The target is CheD 1 from Anaeromyxobacter dehalogenans, a probable chemoreceptor glutamine deamidase. The site is a long surface that runs from a group of strands across several loops to a helix, and the binder is a 71-residue miniprotein with a short strand, a loop and two helices.

Target sequence: MTRTTGAAPDRAAPAAGETPGGGGRAQVYLHAGQIAVAAEPTAIVTVLGSCVAVCLHDPVARVGGMNHFLLPLHVEREQSARFGTVAVPQLVEAVVRAGARRASLVAKVFGGASVIGAFRGARNLGDENVQLALRLLDEARIPVLDRDVGGARGRKLIFHVDDGAAWVRQL

Starting binder: NPIHRTNLGEFPDDGNTTFEEELEKVRQQEILQRKLIEDVVRKKEKDKAARGGKLTPKEERDLADYKDFLQ

Predicted complex (target, then binder):
């Protein structure tokens, strides 16, 4: 089962399809503010600047998903997956609804760059997004198996929900 | 048990986007981030005014954090 939720109203996930070298996996492109989960072999693709993607995987159920959030803290009464404080809990609930067990979930975290010409004041937005994701995953007791975060360059990310494999290329 | 790995050197060809298109997507995300921050600051300042200038210490820190991102 493949779902994309929490997106802006005018953005739909692309239709699933095979990628070269993807081993027969469906492919989903994830835009900022979206969440995708799947219980079948699926590659989820995104690009990240100072935004962060959290990838969740249950290696027993072979279920997983990805979010892509832009800012750490939501405003009161706003339930948008554009904010990390919404997107991370929503991803956990979505993978559990798709068949994952909370106790089996593991995570990988990507993004959070400080890109040239972006938010470069006293506070680093990319780092704030990363720290929020790590704090929420720690509070949920979800171990972070790997990360590729920070730096000055954007990233392209591919994540396989079924085996938890990820590929990162700097931009 | 499969071994979970992050692979940095052998990126598969997904057929989705060119390098230039990927850079443009990042730029568009930055534009959206700034607009979203501006909207958050506006909403929090409106809420502050509606409460006679009373925000909790956490709310004041959050507002200040978002304002700092715009600098």
């Amino acid at each position: 089962m493949t779902r994309t939720t929490g997106a802006a109203p005018d953005r739909a996930a692309p239709a699933a399809g095979e990628t070269p070298g993807g081993g027969g996996r469906a492919q989903v492109y994830l835009h900022a503010g979206q969440i995708a989960v799947a219980a079948e072999p699926t590659a989820i693709v995104t690009v990240l600047g100072s935004c962060v993607a959290v990838c969740l995987h249950d290696p027993v159920a072979r279920v997983g998903g990805m979010n892509h959030f832009l800012l750490p803290l939501h405003v009161e009464r706003e339930q948008s997956a554009r904010f990390g404080t919404v997107a991370v809990p929503q991803l956990v609930e979505a993978v559990v609804r798709a068949g994952a067990r909370r106790a089996s979930l593991v995570a990988k975290v990507f993004g959070g760059a400080s890109v040239i010409g972006a938010f470069r004041g006293a506070r680093n937005l990319g780092d704030e997004n990363v720290q929020l994701a790590l704090r929420l995953l720690d509070e949920a007791r979800i171990p972070v198996l790997d990360r590729d975060v920070g730096g000055a360059r954007g990233r392209k990310l591919i994540f396989h929900v079924d085996d938890g494999a990820a590929w990162v290329r700097q931009l | 048990n499969p071994i979970h790995r992050t692979n940095l050197g052998e990126f598969p060809d997904d057929g989705n986007t060119t390098f230039e298109e990927e850079l443009e997507k990042v730029r568009q995300q930055e534009i959206l981030q700034r607009k979203l921050i501006e909207d958050v600051v506006r909403k929090k300042e409106k809420d502050k005014a509606a409460r006679g200038g009373k925000l909790t210490p956490k709310e004041e820190r959050d507002l200040a954090d978002y304002k700092d991102f715009l600098q």

All structures and changes in binding described here are computed, not measured. Each candidate is made from the template, meaning the best design so far.

## Positions 11 and 66

What does F11M+Y66W do in the binder's loop and second helix? It is predicted to be harmless, and the template stays. Methionine lies against the same target residues as phenylalanine, including I158, W167 and V168, which suggests that this patch does not require a ring. Tryptophan still rests on target L71 and L73, but lacks the tyrosine's hydrogen bond to the L73 backbone.

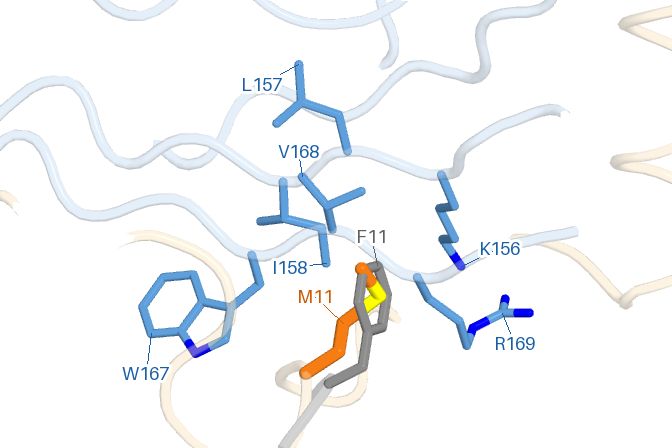
F11M, with the old side chain in gray, the new one in orange and target residues, including I158 and W167, in blue. These views use one predicted model apiece and draw its polar contacts as dashes; a bond that most other predictions lack is treated as absent in the text.

## Positions 5 and 10

How does R5M+E10K fare? It ranks level with the template and is not kept. The binder's strand loses the backbone hydrogen bonds from position 5 to target K108 and A166, and loop position 10 loses its bond to target W167. Binder P2 and I3 pick up contacts with target D148, which may compensate.

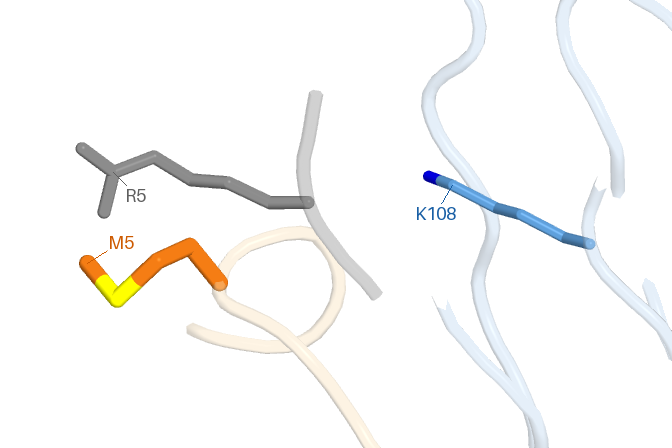
R5M beside target K108.

## Positions 8, 12, 68 and 69

What follows from L8V+P12A+D68Q+F69L? Predicted binding is about the same, so the template stands. Binder V8 reaches target K108, F110 and D146, while A12 trades the proline's packing for a backbone hydrogen bond to target R169. In the second helix, both new residues still meet target R123, although position 69 lets go of target E128. The whole pose shifts too, making individual effects hard to read.

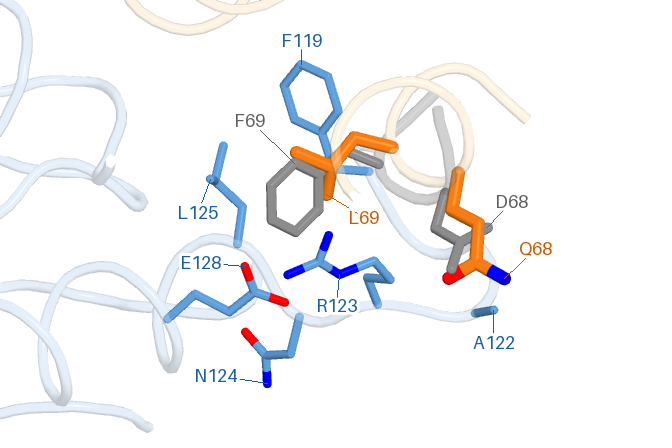
F69L and D68Q near target R123, L125 and E128.

## Positions 11, 19, 43 and 47

Where does F11M+F19H+K43I+D47R rank? Slightly higher, and it becomes the template. Binder M11 and H19 preserve their predecessors' contacts. Further along the first helix, K43I gives up a salt bridge to target E78, while D47R forms one with target E76 where aspartate had no lasting contact. A positive charge plausibly suits this acidic loop, but the small gain belongs to all four mutations together.

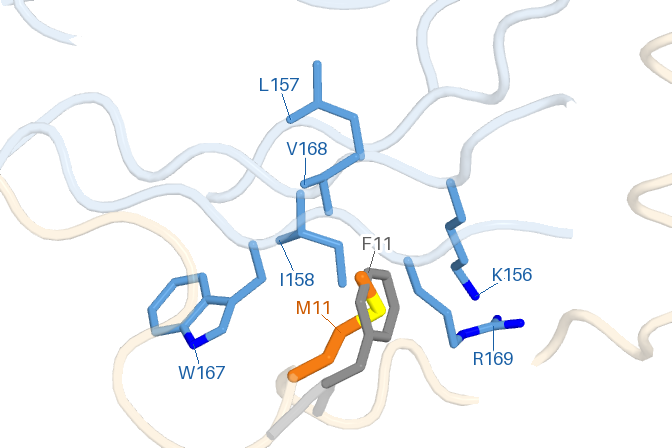
F11M among target K156, I158, W167 and R169.

## Positions 12 and 71

Does P12S+Q71R alter the ranking? Hardly, and neither mutation is carried forward. Serine loses the proline's contact with target W167, while the binder's last residue gains a backbone hydrogen bond with target G121. The binder's N-terminus also exchanges some contacts for others, so gains and losses may cancel.

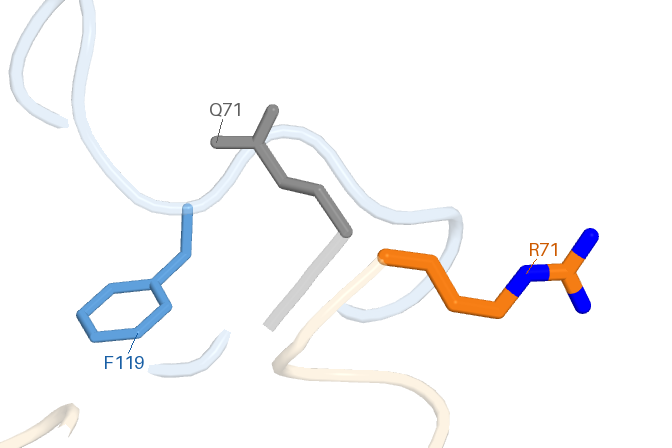
Q71R with target F119.

## Positions 8 and 13

What about L8F+D13L, both in the binder's loop? The pair is predicted to be neutral and is set aside. Phenylalanine reaches target D148, where leucine had no stable partner, and position 13 loses its faint contact with target G21. Neither new side chain finds a hydrophobic partner, which may be why they add nothing.

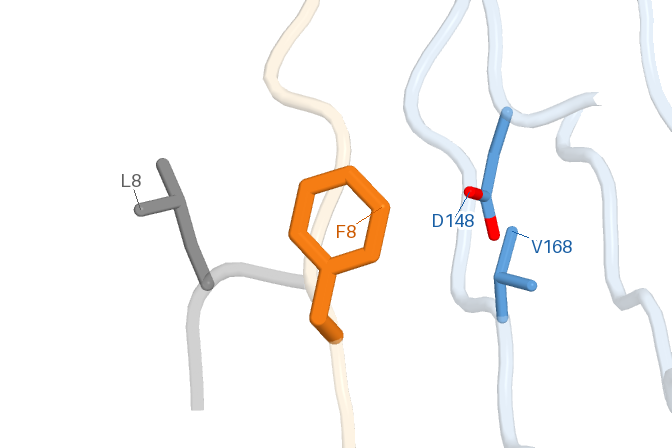
L8F near target D148 and V168, with the old binder laid onto the new pose.

## Positions 5 and 29

How does R5I+Q29Y compare with the template? It is a poorer predicted binder and is dropped. In the first helix, binder Q29 hydrogen-bonds to the backbone of target V47 and lies against C51. The bulkier tyrosine loses both interactions, instead bonding to target H31 and contacting A32, V47 and H68. Binder position 5 only grazes the target before and after, though its neighbours rearrange. This candidate alone cannot show which mutation is responsible.

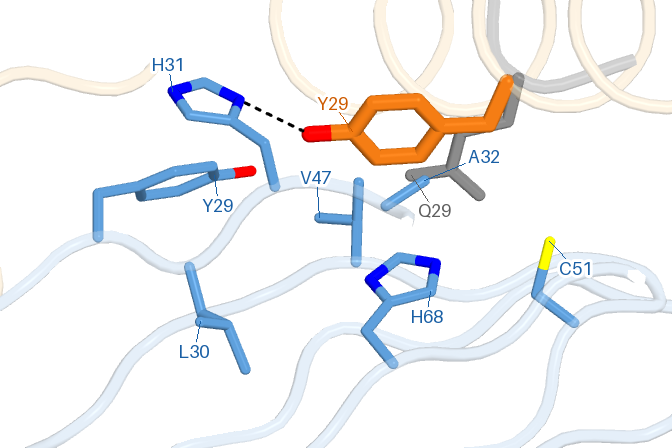
Q29Y among target H31, A32, V47, C51 and H68.

## Positions 7 and 65

What is the effect of N7A+D65W? It ranks about the same, leaving the template in place. Alanine keeps the backbone hydrogen bond with target A166 and adds one with V168, neither requiring a particular side chain. In the second helix, tryptophan exchanges the aspartate's salt bridge with target R123 for packing against P72 and E128, apparently an even trade.

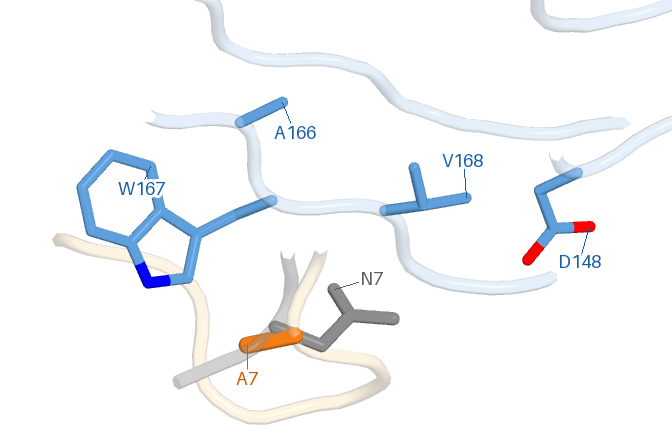
N7A alongside target A166, W167 and V168.

## Positions 5 and 66

And R5I+Y66W? This combination is predicted to be harmless, but is not adopted. Binder I5 again only brushes the target. Tryptophan keeps contact with target L71 and adds P72, while losing the hydrogen bond to the L73 backbone. Since R5I is tolerated here, Q29Y is the likelier cause of the earlier drop.

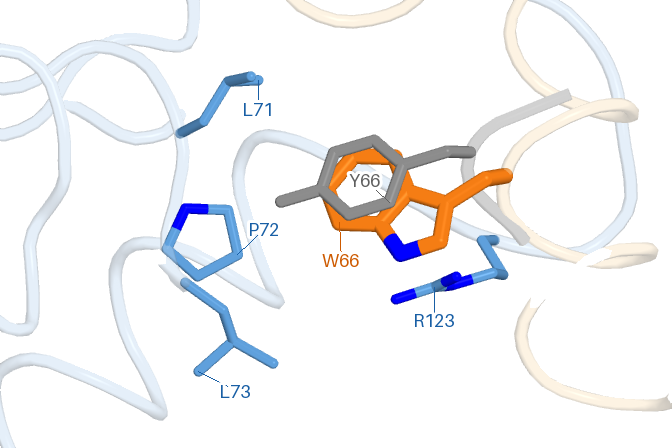
Y66W beside target L71, P72 and L73.

## Positions 8 and 65

What comes of L8P+D65F? It is a better predicted binder and takes over as the template. Phenylalanine gives up the salt bridge with target R123 but stays against that residue, and also covers P72, L73 and E128. Neighbouring binder Y66 gains contact with target P72 as well.

The earlier tryptophan reached neither target L73 nor R123, so the fit of the ring may matter more than its size. Binder position 8 has no lasting target contact before or after, but proline could help by stiffening the loop, and the two effects cannot be separated.

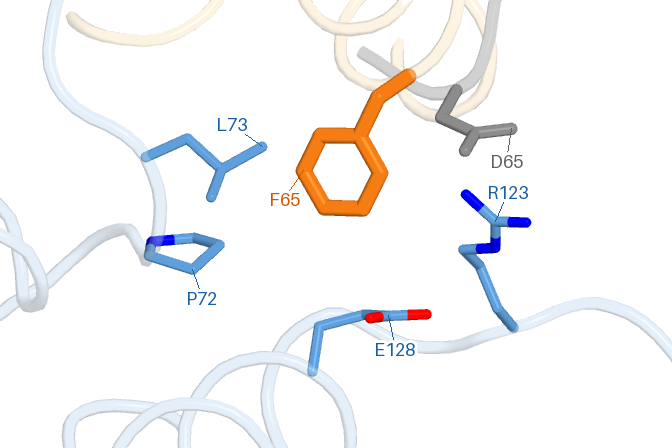
D65F among target P72, L73, R123 and E128.

## Positions 6 and 7

How does T6V+N7G fare at the start of the binder's loop? It is predicted to be slightly helpful, and both mutations join the template. Threonine's hydrogen bonds to target D146 disappear, while valine stays against W167 and forms a backbone hydrogen bond with V168. Glycine makes little contact, but its flexibility may help the N-terminus settle differently: binder N1 now bonds to target K108 and D163, and binder I3 meets target F110.

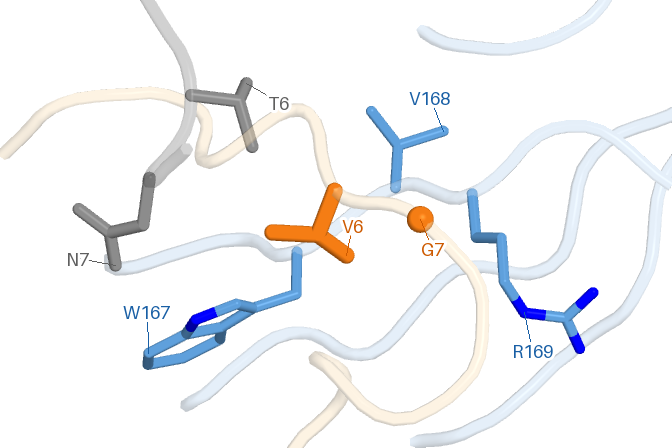
T6V and N7G near target W167, V168 and R169, with the old binder laid onto the new pose.

## Positions 25 and 32

Does K25R+L32E, in the first helix, make a difference? It ranks alongside the template and is not retained. Arginine keeps the lysine's packing with target Y29 and V47 and adds a hydrogen bond to that tyrosine. Glutamate still touches target L70 and forms salt bridges with target R11 and R82. These polar bonds may only repay the cost of displacing water.

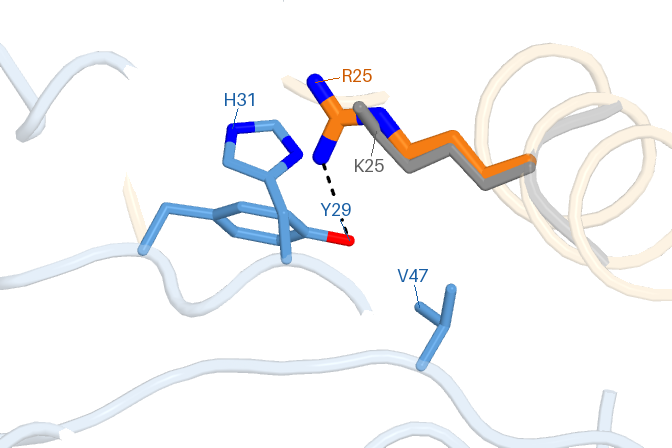
K25R beside target Y29, H31 and V47.

## Positions 11 and 32

What happens with M11Y+L32E? Predicted binding is essentially unchanged, and so the template remains. Tyrosine keeps target I158 and W167 but leaves K156 and R169, reaching the target loop around G21 and hydrogen-bonding to H160. Binder E32 again pairs with target R82. The contacts do not explain why these additions bring no gain.

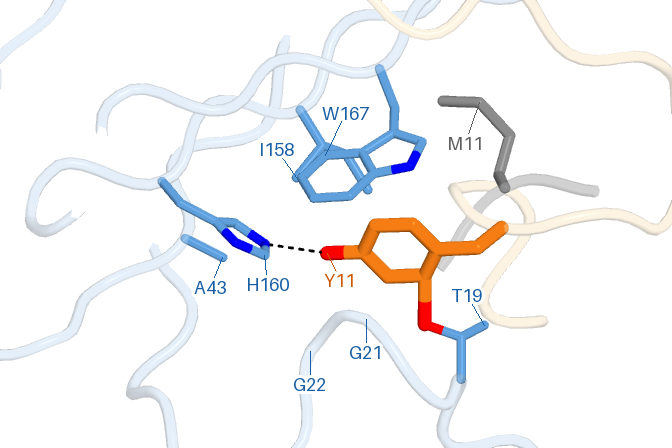
M11Y among target G21, I158, H160 and W167.

## Positions 11 and 29

Where does M11F+Q29D land? It ranks about equal and is not carried forward. The restored phenylalanine covers the methionine's patch plus target V168. Aspartate loses the glutamine's bond to the target V47 backbone, but stays against C51 and bonds to H68. That backbone bond therefore seems dispensable, and tyrosine's apparent cost here may come from its bulk or from leaving target C51.

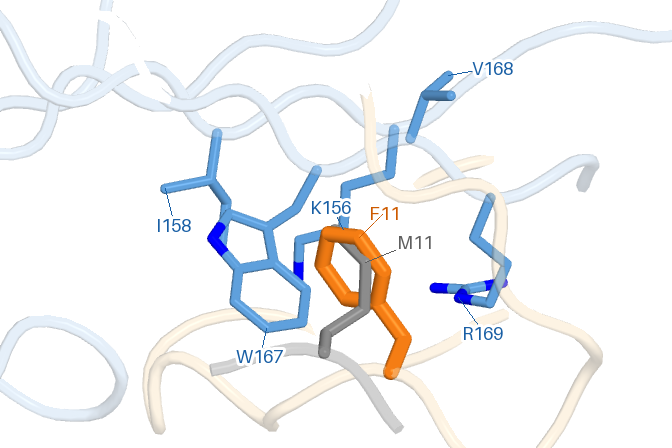
M11F among target I158, W167, V168 and R169.

## The resulting design

Which candidate ranks highest overall? The one carrying T6V+N7G+L8P+F11M+F19H+K43I+D47R+D65F. Two slight gains and one clear gain add up to a far better predicted binder than the start, with a confidently modelled interface.

Final binder: NPIHRVGPGEMPDDGNTTHEEELEKVRQQEILQRKLIEDVVRIKEKRKAARGGKLTPKEERDLAFYKDFLQ

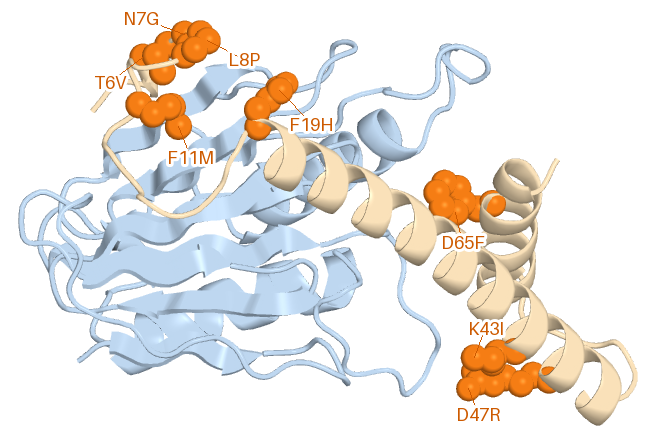
The final complex, with the target in pale blue, the binder in pale orange and the side chains that differ from the start as orange spheres.

## What the target wants

What do the predictions favor? Along the target's strands, they favor backbone hydrogen bonds from binder positions 4 and 6 to target A166 and V168, and a sizeable, mostly hydrophobic residue at binder position 11 against target I158 and W167. Methionine, phenylalanine and tyrosine all serve. Acidic binder D14 and E22 pair with target K156, although neither is varied here.

In the first helix, the favored design has a modest polar side chain at position 29, a hydrogen-bonding glutamine at 33, and nonpolar residues at 36, 37 and 40 facing target L71, V75 and F83. Of these binder positions, only 29 is tested. In the second helix, aromatic binder residues 65, 66 and 69 cover target L71 to L73 and the region around R123. The clearest gain comes with phenylalanine at 65 together with proline at 8.

The main thing the predictions argue against is a bulky ring at binder position 29. They also give little reason to add polar bonds for their own sake, since the extra ones at binder positions 25 and 32 leave the ranking where it is.